# Minibinder designs against a Melghirimyces bacteriocin

The target is a bacteriocin (Lactococcin_972) from Melghirimyces.

Target sequence: MKVKKRLLQVVSVGLICGSLSIPASASATTLNGGWTEGEGSWNTEKVSIQGPQAHNGWTEAHPDKFGYERAVGETVWKGVYHYTRARMVDRVSGGIRADSGRVHGSGYTIAKSPYASAIHLAKTFWGTP

Starting minibinder: NNPFFPEADEPLSPEEQRAFYEKLLRHTKDPRIRAALRKAIADPEAYPGESFREIMERLRRLQ

Structure prediction before any mutation:
Amino acid sequence: MKVKKRLLQVVSVGLICGSLSIPASASATTLNGGWTEGEGSWNTEKVSIQGPQAHNGWTEAHPDKFGYERAVGETVWKGVYHYTRARMVDRVSGGIRADSGRVHGSGYTIAKSPYASAIHLAKTFWGTP
Amino acid sequence: NNPFFPEADEPLSPEEQRAFYEKLLRHTKDPRIRAALRKAIADPEAYPGESFREIMERLRRLQ
């Protein structure tokens, strides 16, 4: 059951940290956000005010090697030069196992990581350079 | 696809195994594999501590 108020309260309480507060560097740049597989988008409140019109992330299975997939992200940000990035990371350490690098453009960008084992976690990112 | 994968033989926790099984269910239509995945999700004690390599080998043997 979704209890949306508590999550927003934690990130938006404006403790020392403000809404997303202590990841303050990312929040302070105001122009970064992302998506994490299994958790959804983060920094969405800032995105709806000053960020891209859309940012979506997903995974694509390897066409021939079962058990492998890649992270894919896309960003729509009309009139704004930005990047999208896609990564597969280790679930425990966060270590990068596949990384698209930043794919830059205006309007629309899409980034696809190399393939990696599906035991890893997909993450996507957007921001300004 | 085999570049850098140091975790291939490391035991997976029950939570990692479940997450992996659920991903595999989204990517296969093979009914034997799907049945095996659902069984493993329903009984997390059946294959405790399997690694990526062990899981994929077990599933490969089903066809």

All structures and binding effects described here are computed, and none are measured.

## Design 1

Variant F4Y, E7D, E16Q, K23Q has far lower predicted affinity than the starting design, which remains the incumbent. No reliable pose emerges. Originally, E7 in the binder's N-terminal loop pairs with target R97, while K23 on helix 1 forms salt bridges with target E37 and E69. Neutral glutamine cannot keep those bridges, a plausible cost, though no mutation is isolated.

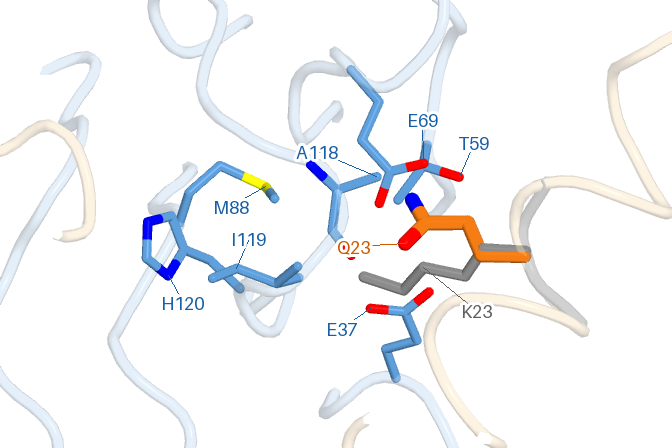
K23Q overlaid on the earlier pose near target E37, E69 and H120, with the old side chain gray, the new one orange and target residues blue. The close-ups each come from a single predicted structure, whose polar contacts are dashed; the discussion ignores those that don't recur across predictions.

## Design 2

For A19V with F52V, the model predicts improved binding, making this the incumbent. On helix 1, valine rests against target R91, which alanine only grazes. On helix 3, V52 keeps phenylalanine's contact with target I119 but gives up Y68 and S117. Either change could account for the gain.

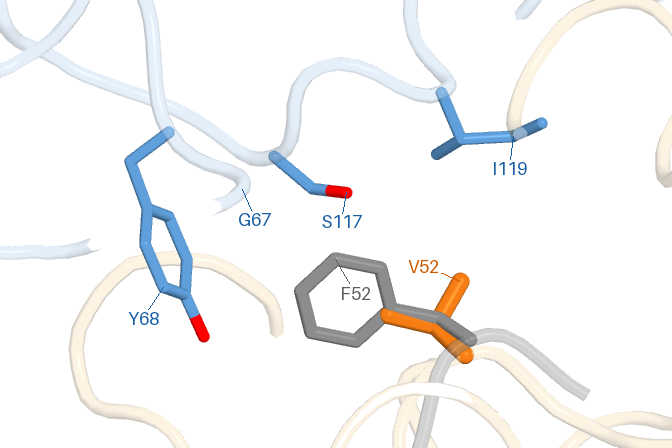
F52V beside target Y68, S117 and I119.

## Design 3

The predicted effect of E16R, F20P, L24V and R26K is strongly detrimental, and the incumbent stays. The variant has no dependable pose. In the incumbent, F20 lies against target A118 and I119, L24 meets target F66, and R26 pairs with target E37. Proline may disrupt helix 1, which carries them all.

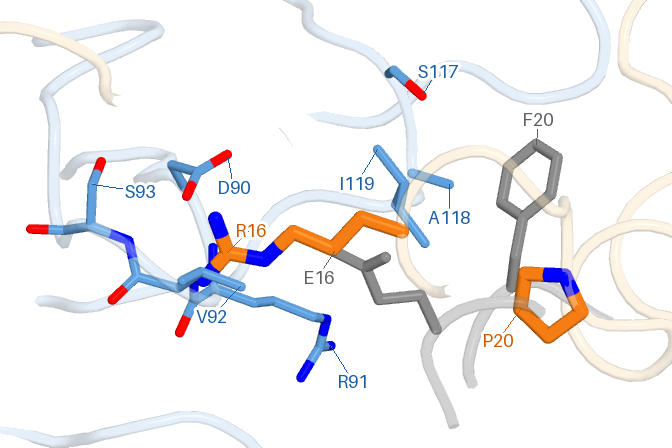
E16R and F20P overlaid on the earlier pose near target R91, V92, A118 and I119.

## Design 4

E16K alone greatly weakens predicted binding and is dropped. E16 only brushes target V92 and I119, yet the lysine variant yields no credible pose. Target R91 is nearby, so repulsion between positive charges is a reasonable inference.

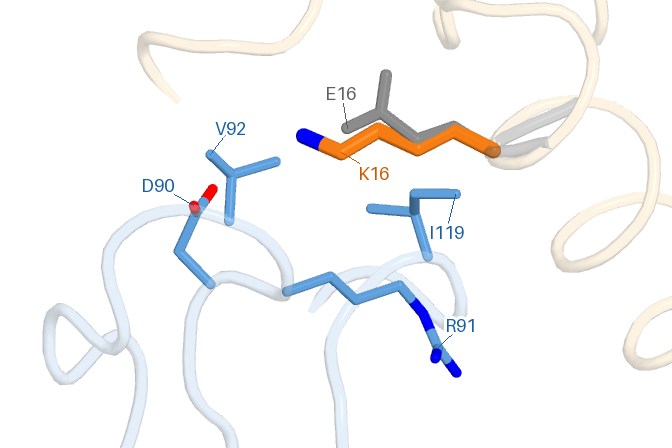
E16K overlaid on the earlier pose near target R91, V92 and I119.

## Design 5

With H27Q, the modelled complex seems more tightly bound, and it becomes the incumbent. Histidine, on helix 1, hydrogen-bonds to target E69. Glutamine keeps the contact with target A61, adds F66, and hydrogen-bonds to the backbone of G67 and Y68. Its flexible amide appears to suit that backbone, enough to outweigh losing the bridge between binder R26 and target E37.

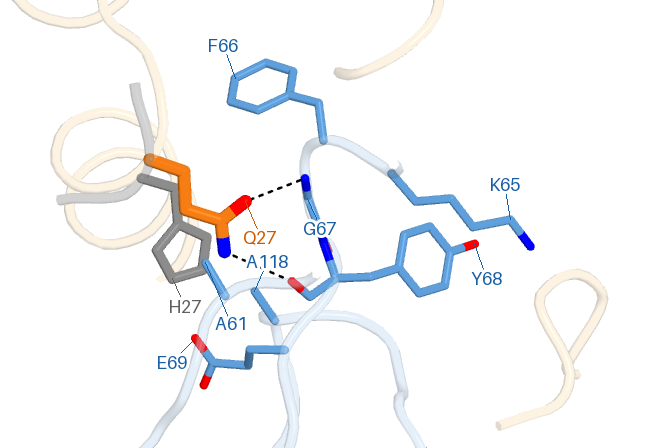
H27Q among target A61, F66, G67, Y68 and E69.

## Design 6

For N1E, E10K, E16I and R32K, the predicted call is enhanced binding, and all carry forward. E1 gains a salt bridge with target K65, and I16 sets a nonpolar side chain against target R91 and I119. Positions 10 and 32 make no lasting contact before or after.

Elsewhere, binder N2 gains hydrogen bonds to the backbone of target R97 and Y115, and F4 settles against R97, while binder L12 loosens from target I119. E1 and I16 are plausible contributors, but neither is tested alone.

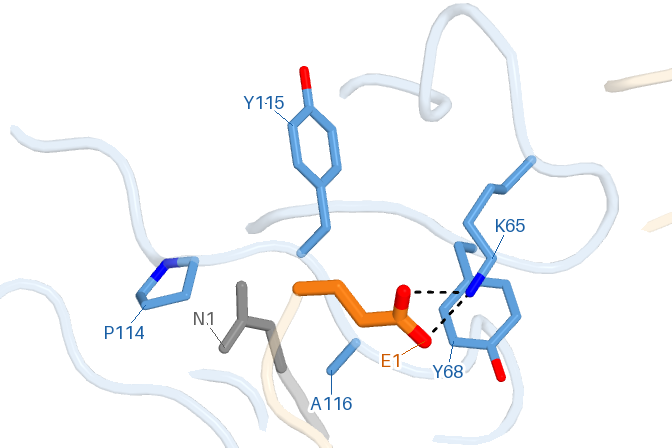
N1E near target K65, Y68 and Y115.

## Design 7

Variant L24V, Q27I has lower predicted affinity than the incumbent and is set aside. V24 retains target F66 and adds G67. I27 still touches target A61, but its side chain cannot make glutamine's hydrogen bonds. That loss may outweigh the new packing of binder L59 and R60 on target F66.

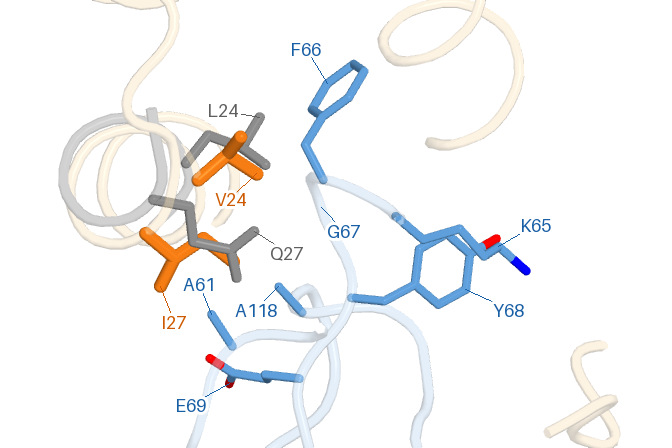
Q27I and L24V near target A61, F66, G67 and Y68.

## Design 8

The model predicts severely impaired binding for N2D, F4E, F5H and F20L, so none is kept. D2 loses the hydrogen bond to target R97, and E4 no longer packs there. H5 keeps target I119 and H120 but loses S117, while L20 retains phenylalanine's partners. Stripping hydrophobic surface from the loop is one possible cause.

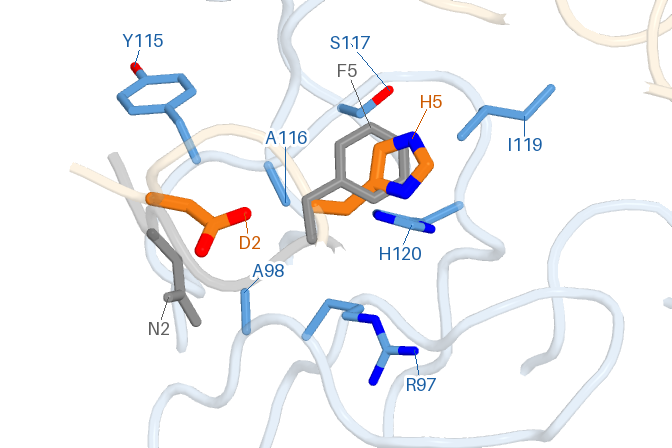
N2D and F5H near target R97, Y115, S117 and H120.

## Design 9

The effect of F4Y with F5R is predicted to be detrimental, leaving the incumbent in place. F4 packs against target R97, and F5 covers target S117, I119 and H120. Neither replacement holds a stable contact, and binder N2 and P6 also let go. The loop seems to need nonpolar rings to stay seated.

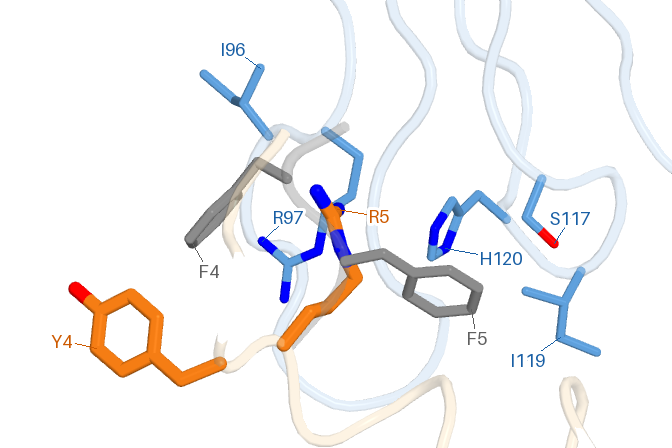
F5R and F4Y near target R97, S117, I119 and H120.

## Design 10

The predicted consequence of N2Q with E7Y is much weaker binding, and both are dropped. Y7 replaces a like-charge approach to target D90 with a hydrogen bond, but forfeits the salt bridge to R97. Q2 loses asparagine's hydrogen bonds, and binder F4 leaves target R97. Relieving the repulsion apparently cannot pay for these losses.

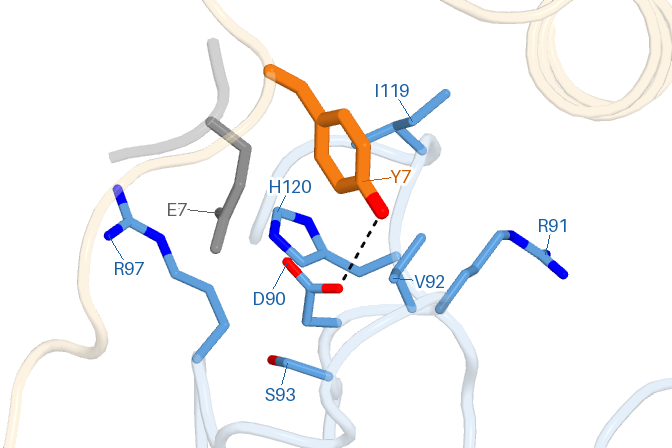
E7Y near target D90 and R97.

## Design 11

With F5H alone, the modelled complex seems more loosely bound, so F5 stays. Histidine keeps target S117 but loses I119 and H120, and binder N2 and F4 lose their holds. A smaller, more polar ring probably anchors the loop less well.

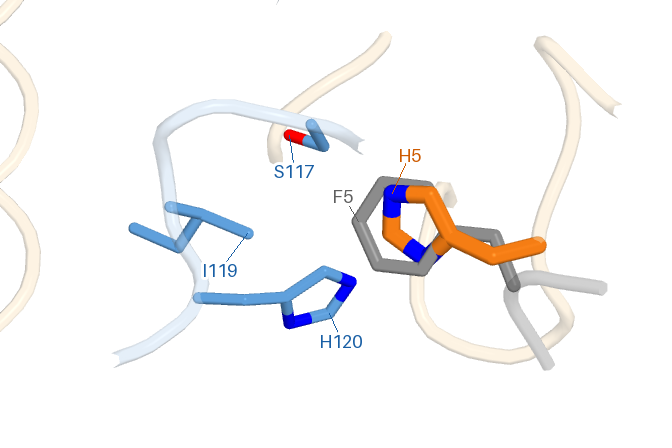
F5H beside target S117, I119 and H120.

## Design 12

N2E with Q27R is predicted to do little to binding, and the incumbent stands. E2 loses asparagine's hydrogen bonds. R27 trades the backbone of target G67 and Y68 for hydrogen bonds to T59 and a salt bridge with E69. The changes may offset each other, or both may be tolerated.

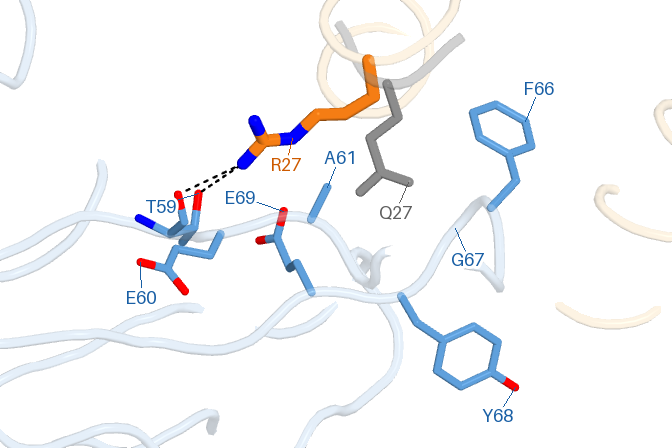
Q27R near target T59, A61 and E69.

## Design 13

Variant I16V, V19A, F20Y, L24M has far lower predicted affinity and is not adopted. These helix 1 positions all keep their partners: target R91 and I119 for 16, a glancing R91 for 19, A118 and I119 for 20, and F66 for 24. The contacts do not explain the drop.

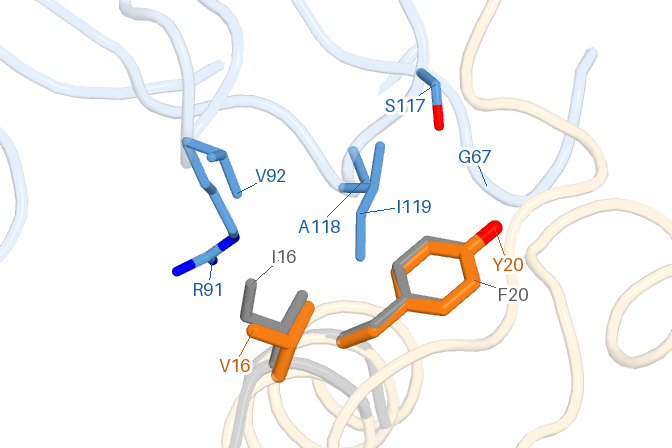
F20Y and I16V near target R91, A118 and I119.

## Design 14

For P6D, I16Y, Q27D and T28V, the model predicts badly impaired binding, and the incumbent stays. D27 loses glutamine's hydrogen bonds and brings negative charge near target E69, a likely penalty. D6 gives up proline's contact with target R97, and binder N2 and F4 disengage. Y16 exchanges target I119 for V92, while V28, like threonine, touches target F66.

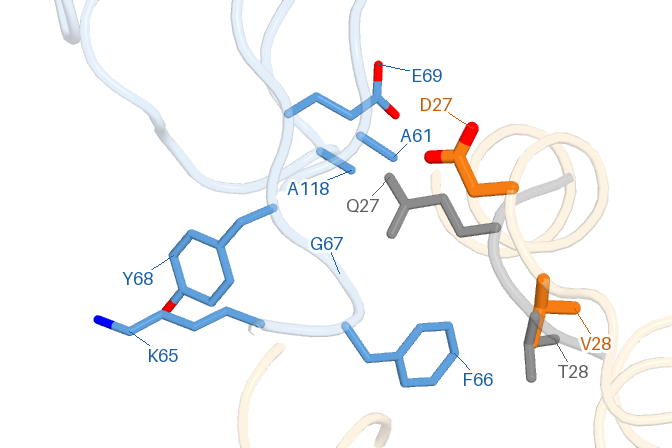
Q27D and T28V near target A61, F66 and E69.

## Design 15

The predicted effect of L12V is roughly neutral, so L12 stays. Valine at this loop position packs against target I119, which leucine only skims, while binder N2 loses its hydrogen bonds. As in design 12, those bonds appear dispensable or readily compensated.

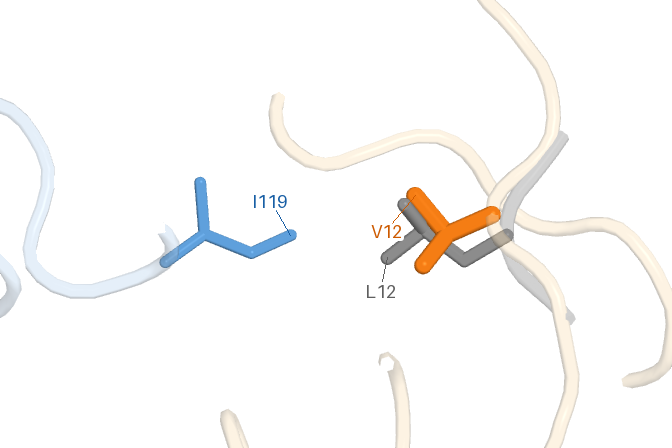
L12V beside target I119.

## Design 16

F5H with I16M weakens predicted binding and is dropped. M16 keeps target R91 and I119. H5 hydrogen-bonds to target H120 but loses phenylalanine's packing, and binder F4 and P6 leave target R97. Given design 11, F5H could explain the decline by itself.

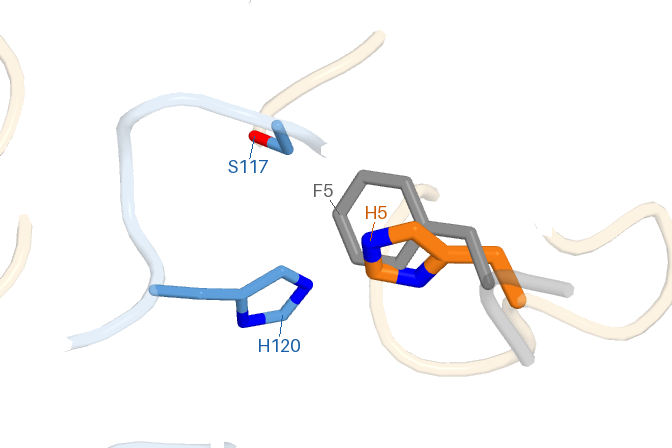
F5H near target S117 and H120, with the old binder overlaid on the new pose.

## Design 17

With E1L, F20L, L24F and Q27K, the modelled complex seems far more loosely bound, and the incumbent holds. No trustworthy pose remains to inspect. Leucine cannot form E1's salt bridge with target K65, and the other mutations reshape the face that meets target F66, A118 and I119. Their separate costs are unknown.

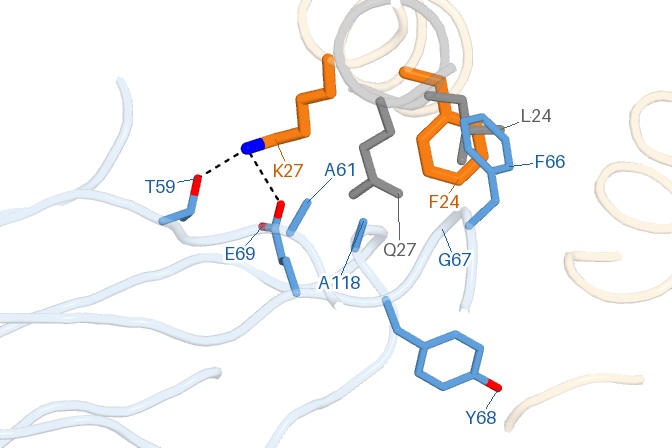
Q27K and L24F overlaid on the earlier pose near target A61, F66 and E69.

## Design 18

For F4M, F20K, K23R and I33A, the predicted call is sharply reduced binding, so none is kept. The pose is again uncertain. K20 puts charge where phenylalanine meets target A118 and I119, and A33 shortens a helix 2 side chain that reaches target F66. R23 preserves charge but may not reproduce lysine's hydrogen bonds to the backbone of target A118 and H120.

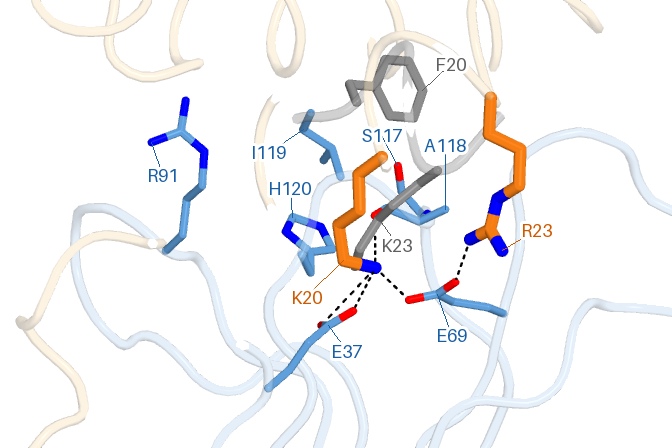
K23R and F20K overlaid on the earlier pose near target E37, E69, A118 and I119.

## What the predictions favor

Design 6 is the overall best, carrying N1E, E10K, E16I, A19V, H27Q, R32K and F52V. It has a confidently modelled interface and far better predicted binding than the start.

Final sequence: ENPFFPEADKPLSPEIQRVFYEKLLRQTKDPKIRAALRKAIADPEAYPGESVREIMERLRRLQ

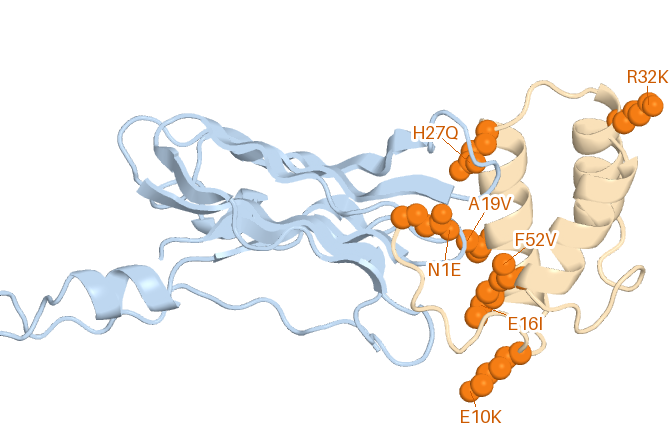
The final complex, with the target pale blue, the binder pale orange and side chains that differ from the start as orange spheres.

The predictions favor nonpolar cover on two target patches. Binder F5, I16, F20 and V52 surround target I119, while binder L24, T28, I33 and M56 meet target F66. Binder F4 and P6 add packing against target R97.

Around these patches, the favored design pairs binder E1 with target K65, E7 with target R97, and K23 with target E37 and E69. Position 27 suits a long hydrogen-bond donor: glutamine, or possibly arginine.

The clearest substitutions to avoid, each tested alone, are lysine at 16 and histidine at 5. Acidic or purely nonpolar residues at 27 also look unfavorable, as does replacing E7, F20, K23 or L24, though that evidence comes only from combined mutations.